# Editing a minibinder against uroporphyrin-III C-methyltransferase

This site on uroporphyrin-III C-methyltransferase from Bacilli poses a mixed chemical problem. It consists largely of loops, where positively charged arginines lie among valines and tryptophans, with more arginines and lysines on nearby helices. A binder must accommodate both water-loving charges and nonpolar surfaces.

Target sequence: MAATPSSITDSRQPASAKMDTGVPRFVWARHSVNGAGGMGMPVSIKRIYEGASEDDGIRILVDRVWPRGVSREEAKLDHWMKEVAPSADLRKWFGHDQDRFGEFRERYLDELAGGIQKSGLERLKKIVAENRGNATLLYGAKDETHNQAVVLMEVLEDS

Starting minibinder, 85 residues: SPNWRKMSSDEFLSWVMGDLKDFVEETGGKGVSKAAFREALSKELGGDGDAVYDLFVSLYRSLSPADAADYASFYDLDPYIKKIV

A model of the two together, with the target as the first chain:
């Protein structure tokens, strides 16, 4: 009688989880496939700690605070757009807890639609359009699938 | 240790704030003070510890209130930062 319930599922991903990602598979495919310019692009997203690549295009940091351990020279940023980042209160509530990502996404979308981040998003859209989607959003978080850059990528693809 | 004398202000602030967060976590938030953190920096940096501490206080105090709040919130240091600066 050992095991309690098959609640083993609880340390675990959603029912459809094959991996440790909480986003649908099509989001990964679009991120991987449509990173280069042209119609219908999505921008790319990338951890800032992976280092710069010529394929990154315009490099845009979307964290509110400078990432620990990254030199300015290594970052090679074109823009630091902290005005588009989630509010400090929302980020703190989220705390990188992947179980909270669904609600985080909804609340962040609200901030982007009507909060103080709205003008930051408008500026971000302009920069991305001027570069024909040849841009990479950078973030510091370790969780590559449950962070604000993923939400921004979705917003930019829907525009 | 990193070449902190060449860092930009934001790079330096994030480096030291990260160390302060580690210090607070190691102590469970107990005994956090200017003297305790200065001593912790000296253990890591030797003779550079005091210089790094003094520069940190100077730069943090020069931030706008909004930027200071952003740094403290990002590193979960709201309850502790005034004990240090």
């Amino acid at each position: 009688m050992a095991a309690t319930p098959s609640s083993i599922t609880d340390s675990r991903q959603p029912a459809s989880a094959k991996m440790d990602t909480g986003v649908p598979r099509f989001v990964w495919a679009r991120h991987s496939v449509n990173g280069a310019g042209g119609m219908g692009m999505p921008v790319s997203i990338k951890r800032i700690y992976e280092g710069a690549s010529e394929d990154d295009g315009i490099r845009i940091l979307v964290d509110r605070v400078w990432p620990r351990g990254v030199s300015r020279e290594e970052a090679k940023l074109d823009h630091w757009m902290k005005e588009v980042a989630p509010s400090a209160d929302l980020r703190k509530w989220f705390g990188h807890d992947q179980d909270r990502f669904g609600e985080f996404r909804e609340r962040y979308l609200d901030e982007l639609a009507g909060g103080i981040q709205k003008s930051g998003l408008e500026r971000l859209k302009k920069i991305v359009a001027e570069n024909r989607g040849n841009a990479t959003l950078l973030y510091g978080a370790k969780d590559e699938t449950h962070n604000q850059a993923v939400v921004l990528m979705e917003v930019l693809e829907d525009s | 240790s990193p070449n902190w004398r060449k860092m930009s202000s934001d790079e330096f602030l994030s480096w030291v704030m990260g160390d302060l967060k580690d210090f607070v976590e190691e102590t469970g938030g107990k005994g956090v003070s200017k003297a305790a953190f200065r001593e912790a920096l000296s253990k890591e940096l030797g003779g550079d510890g005091d210089a790094v501490y003094d520069l940190f206080v100077s730069l943090y105090r020069s931030l706008s209130p909004a930027d200071a709040a952003d740094y403290a919130s990002f590193y979960d240091l709201d309850p502790y930062i005034k004990k240090i600066v």

All structures and binding outcomes here are computed, not measured.

The binder's helix 1 faces target W66, R68 and W80, while its helix 4 faces target R64, V65 and R91. Every edit is to the binder. Each variant is built on and compared with the current lead, initially the starting design.

## D19K, D70E and Y71L

Q: I'm tempted to drop the D19K, D70E, Y71L variant. Would that mean missing a better binder?

A: No, drop it; predicted binding declines sharply. In the current lead, D19 on helix 1 forms a salt bridge with target R68, while on helix 4 D70 pairs with target R64 and Y71 rests against target V65. The variant has no reliable pose. Lysine may repel R68, but its effect cannot be separated from the longer acid or the lost ring.

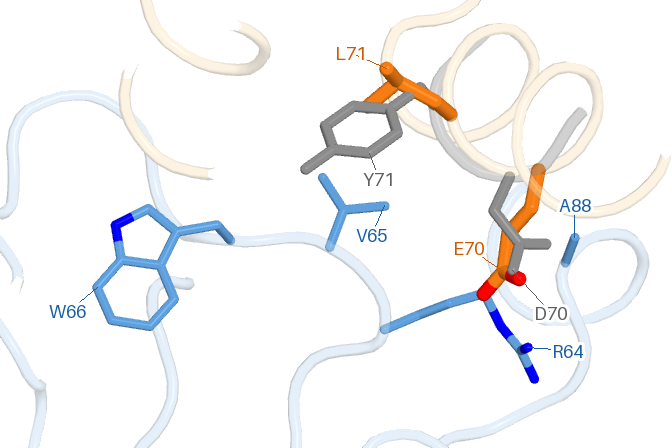
D70E and Y71L are overlaid on the earlier pose, with old side chains gray, new ones orange and target R64, V65 and W66 blue. Throughout, dashed lines are the polar contacts of just the one model drawn; the text follows the consensus of the predictions, so the two can differ.

## S14W, D70W and S73D

Q: Would you expect S14W, D70W and S73D to destabilise the complex?

A: Yes, it is predicted to be much less stable. Binder S14, on helix 1, hydrogen-bonds to the backbone of target W66, and the backbone of binder S73 bonds to target R91. No dependable pose emerges after editing. Tryptophan may crowd the serine's space at 14, and at 70 it removes the charge that pairs with target R64.

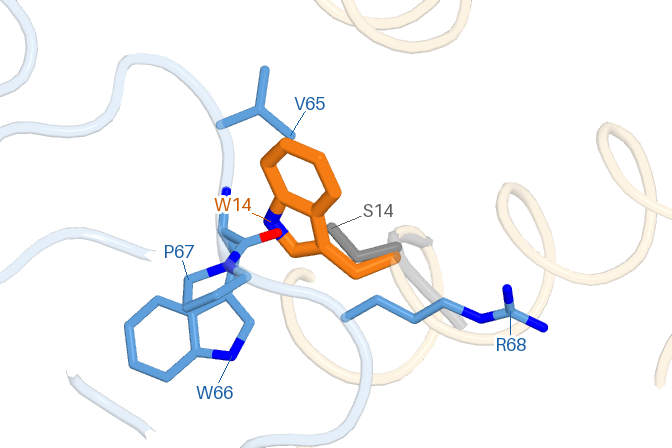
S14W is overlaid on the earlier pose beside target W66, P67 and R68.

## D10E, S14E and D19Q

Q: Say whether combining D10E, S14E and D19Q raises binding.

A: It doesn't; it greatly lowers predicted binding. These helix 1 edits lengthen the acid lying against target W66 and W80, enlarge and charge the serine beside W66, and neutralise a partner of target R68. Any could contribute, since the variant cannot be placed with confidence.

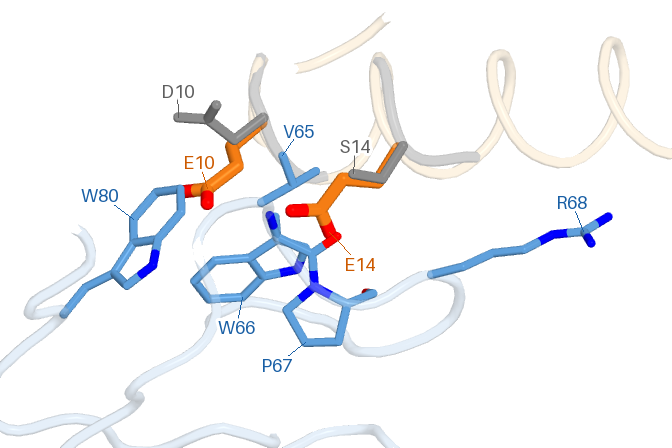
S14E and D10E are overlaid on the earlier pose near target W66, R68 and W80.

## D19L, Y71R and F74D

Q: Would discarding the D19L, Y71R, F74D variant mean missing a better binder?

A: No; modelled binding falls steeply. Binder L19 only grazes target R68, losing the salt bridge, while R71 still touches target V65. On helix 4, D74 gains a salt bridge to target R91 but gives up phenylalanine's packing against V65 and R91. The new charge pair apparently cannot repay the combined losses.

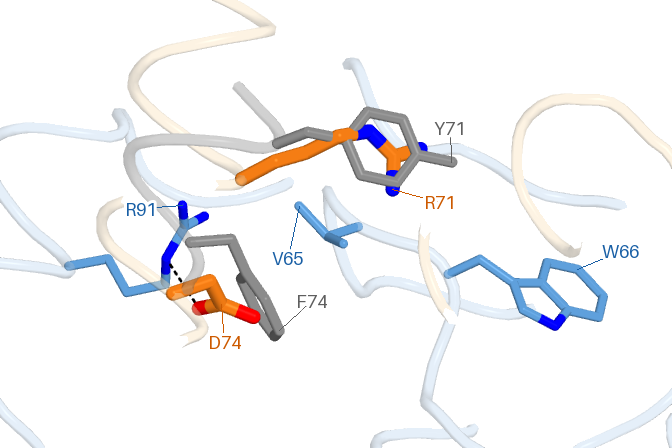
F74D and Y71R appear with target V65, W66 and R91.

## D67E, S73E and F74W

Q: Would you expect D67E, S73E and F74W to destabilise the complex?

A: No, it is predicted to be stabilised, and this variant becomes the current lead. All three edits lie on helix 4, and the pose shifts. Binder E73 replaces a backbone hydrogen bond to target R91 with a salt bridge and also touches target K92. W74 keeps phenylalanine's contacts with target V65 and R91 and extends to D63 and R64. Position 67, formerly brushing target K82, has no persistent partner. The broader ring and added charge pair plausibly help, though this variant isolates neither.

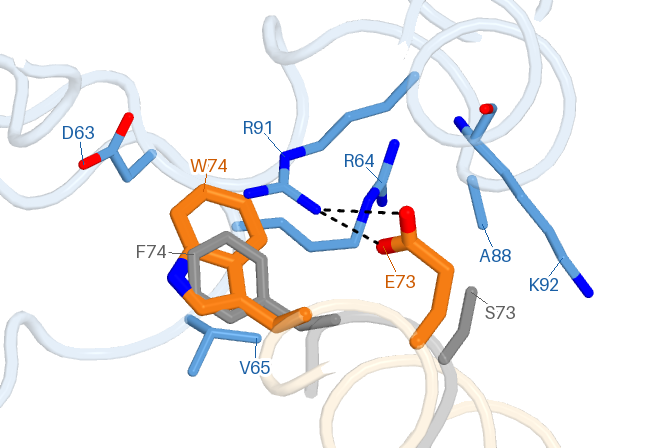
F74W and S73E appear with target D63, R64, V65, R91 and K92.

## S8W

Q: Say whether S8W raises binding.

A: It does in the prediction, and S8W joins the current lead. Serine in this binder loop touches and hydrogen-bonds to target R72. Tryptophan gives up that bond but lies against target R12, W66, R72 and W80. Its flat ring suits both aromatic neighbours and arginine side chains. The binder repositions, losing E11's packing against target W66 and G18's backbone hydrogen bond to target R68, but the wider contact seems to outweigh these costs.

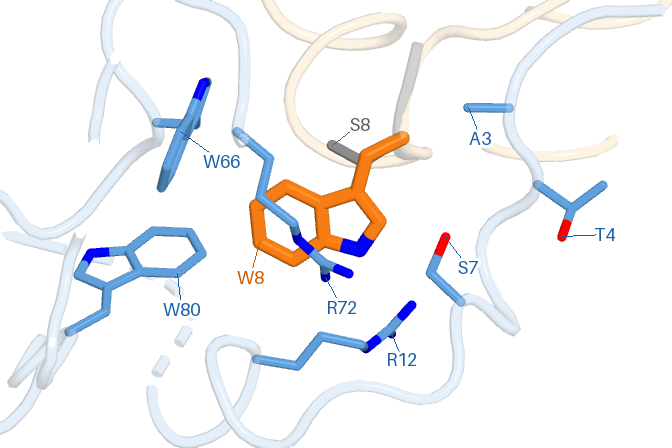
S8W appears near target R12, W66, R72 and W80, with the old binder overlaid on the new pose.

## S14E

Q: I'm tempted to drop S14E. Would I miss a better binder?

A: No, drop it; expected binding declines sharply. Binder S14 sits against target W66 and hydrogen-bonds to its backbone, whereas glutamate yields no trustworthy pose. A long, charged side chain probably fits poorly so close to the target's backbone, despite the arginines nearby.

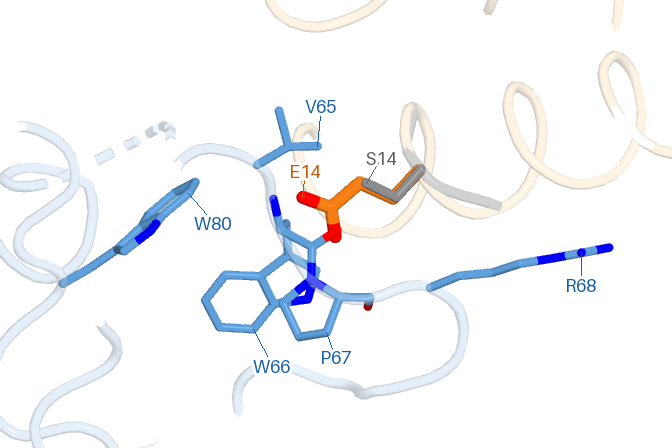
S14E is overlaid on the earlier pose beside target W66, P67 and R68.

## E11D, D70E and E73D

Q: Would you expect E11D, D70E and E73D to destabilise the complex?

A: Yes, a large loss of stability is predicted. In the current lead, E11 on helix 1 touches target V70 and S71, D70 lies against target R64, and E73 pairs with target R91. The variant's placement is uncertain. Every charge is preserved, which suggests that side-chain length matters in at least one of these positions.

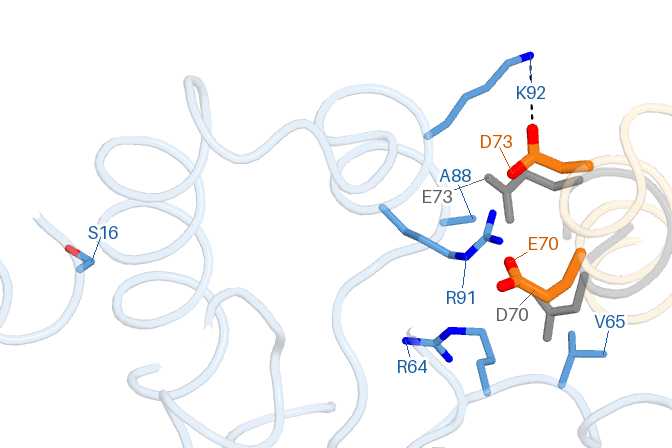
D70E and E73D appear with target R64, V65, R91 and K92.

## D70S

Q: Say whether D70S raises binding.

A: It doesn't; computed binding is far weaker. Serine still touches target R64, the pose moves, and binder E11 regains contact with target W66. These contacts do not explain the loss, since D70 in the current lead already lacks its original salt bridge. Longer-range attraction to R64 is one possible role for the aspartate.

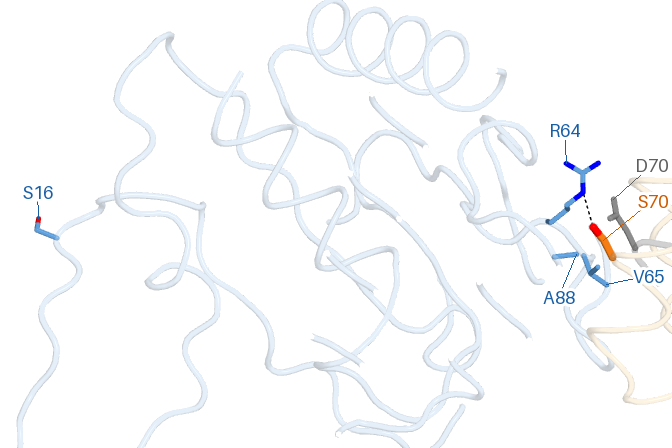
D70S appears with target S16, R64, V65 and A88.

## E73F

Q: Would leaving out E73F mean missing a better binder?

A: No; predicted binding drops heavily. The salt bridge to target R91 disappears, the binder shifts, and phenylalanine only skims target R91 and K92. This position seems to reward charge pairing and offer a ring little to rest against.

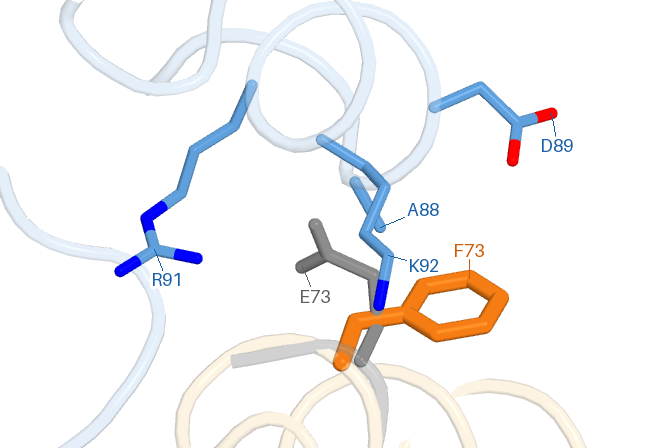
E73F appears with target A88, D89, R91 and K92.

## W8D, S14F and G18D

Q: Would you expect W8D, S14F and G18D to destabilise the complex?

A: Yes, the modelled complex is far less stable. The edits remove the ring that meets target R12, W66, R72 and W80, replace the serine bonded to W66, and add an acid on helix 1 where glycine scarcely reaches target R68. Lost packing and crowding are both plausible, but no reliable pose distinguishes them.

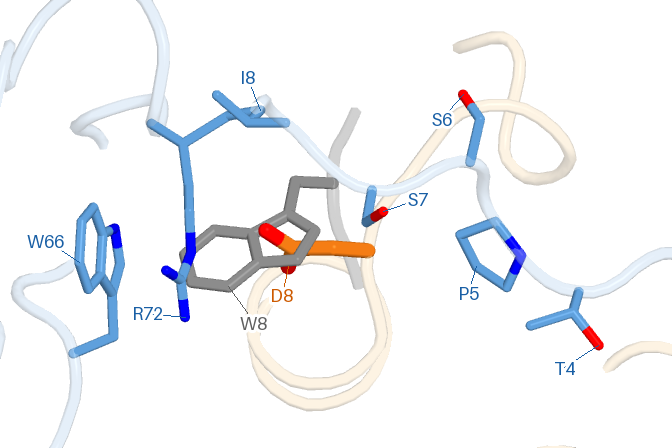
W8D appears with target T4, S7, W66 and R72.

## W74Q

Q: Say whether W74Q raises binding.

A: It doesn't; it lowers predicted binding. Glutamine keeps contact with target V65 and hydrogen-bonds to target R91, but no longer reaches D63 or R64. The shifted pose also restores binder G18's backbone bond to target R68. These hydrogen bonds apparently cannot replace the ring's broad packing.

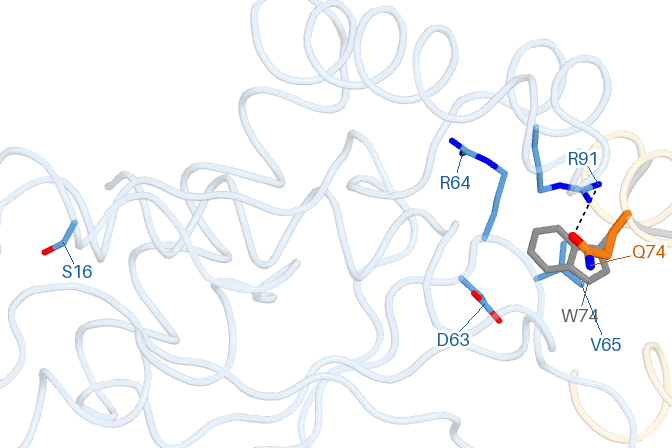
W74Q appears with target D63, R64, V65 and R91.

## R5M, K6R and Y75R

Q: I'm tempted to drop the R5M, K6R, Y75R variant. Would I miss a better binder?

A: No, drop it; it is predicted to bind far less well. Binder loop residues R5 and K6 have no lasting target contact, and Y75 on helix 4 only brushes target V65, W66 and R68. The variant has no convincing pose, and the old contacts do not explain why. Arginine at 75 might repel R68 or disturb the binder's fold.

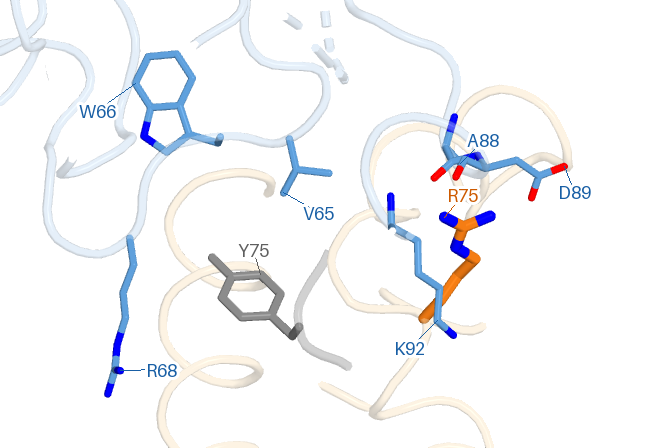
Y75R is overlaid on the earlier pose near target V65, W66 and R68.

## Y71W

Q: Would you expect Y71W to destabilise the complex?

A: Yes, computed stability falls greatly. Both rings rest against target V65, so the extra bulk finds no new partner. As the pose shifts, binder G18 gains a backbone hydrogen bond to target R68, while binder S14 loses its bond to target W66. The larger ring on helix 4 may therefore disturb how helix 1 sits.

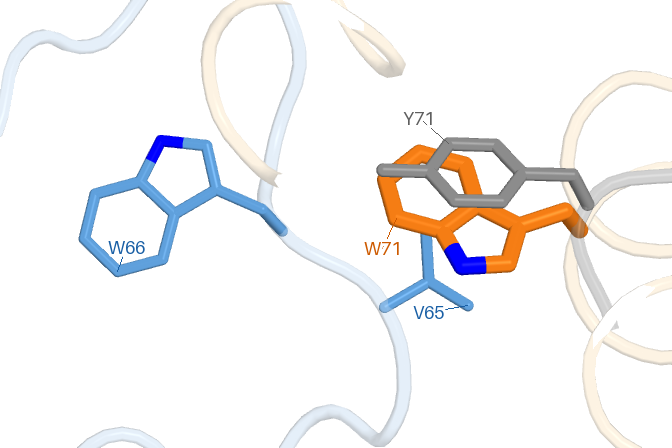
Y71W appears with target V65 and W66.

## E11S, Y71E and E73D

Q: Say whether combining E11S, Y71E and E73D raises binding.

A: It doesn't; predicted binding is much lower. The edits shrink the side chain touching target V70 and S71, put a charge beside nonpolar target V65, and shorten the acid paired with target R91. Each could hurt, but the pose is unresolved and none is tested alone.

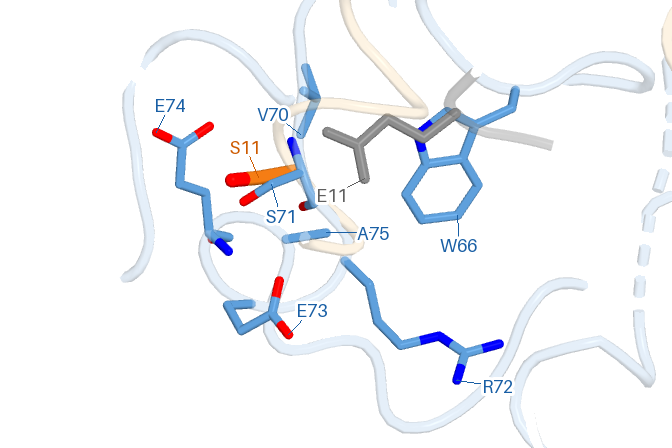
E11S is overlaid on the earlier pose near target V70, S71 and R72.

## What this target wants from a binder

The best design carries S8W, D67E, S73E and F74W. It has a confidently modelled interface and is predicted to bind far better than the start.

Final sequence: SPNWRKMWSDEFLSWVMGDLKDFVEETGGKGVSKAAFREALSKELGGDGDAVYDLFVSLYRSLSPAEAADYAEWYDLDPYIKKIV

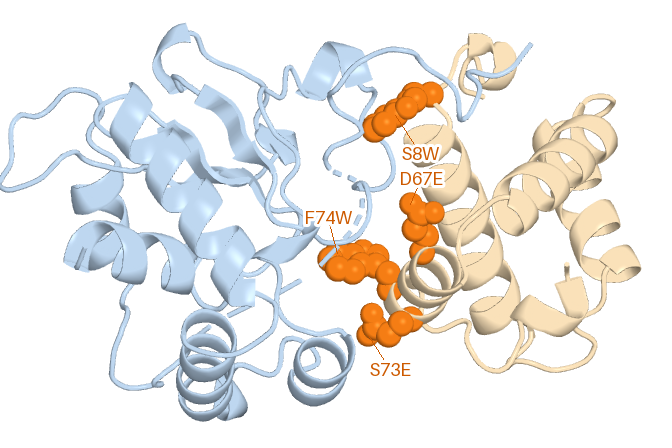
The final complex shows the target in pale blue, the binder in pale orange and the changed side chains as orange spheres.

The predictions favor tryptophan at binder position 8, against target R12, W66, R72 and W80, and at 74, against target D63, R64, V65 and R91. They also favor glutamate at 73 for target R91, aspartate at 70 beside target R64, a small hydrogen-bonding serine at 14 for the backbone of target W66, and tyrosine at 71 against target V65.

Other modelled contacts are not tested individually. Binder D19 and D22 pair with target R68, binder D78 pairs with target K92, and binder S9 hydrogen-bonds to target R12. Binder D10 lies against target W66 and W80, and binder E11 against target V70 and S71.

The predictions argue against a long acid at 14, serine at 70, a larger ring at 71, phenylalanine at 73 and giving up the ring at 74. They favor rings where there is surface to cover, and acids whose length suits their neighbours on the target.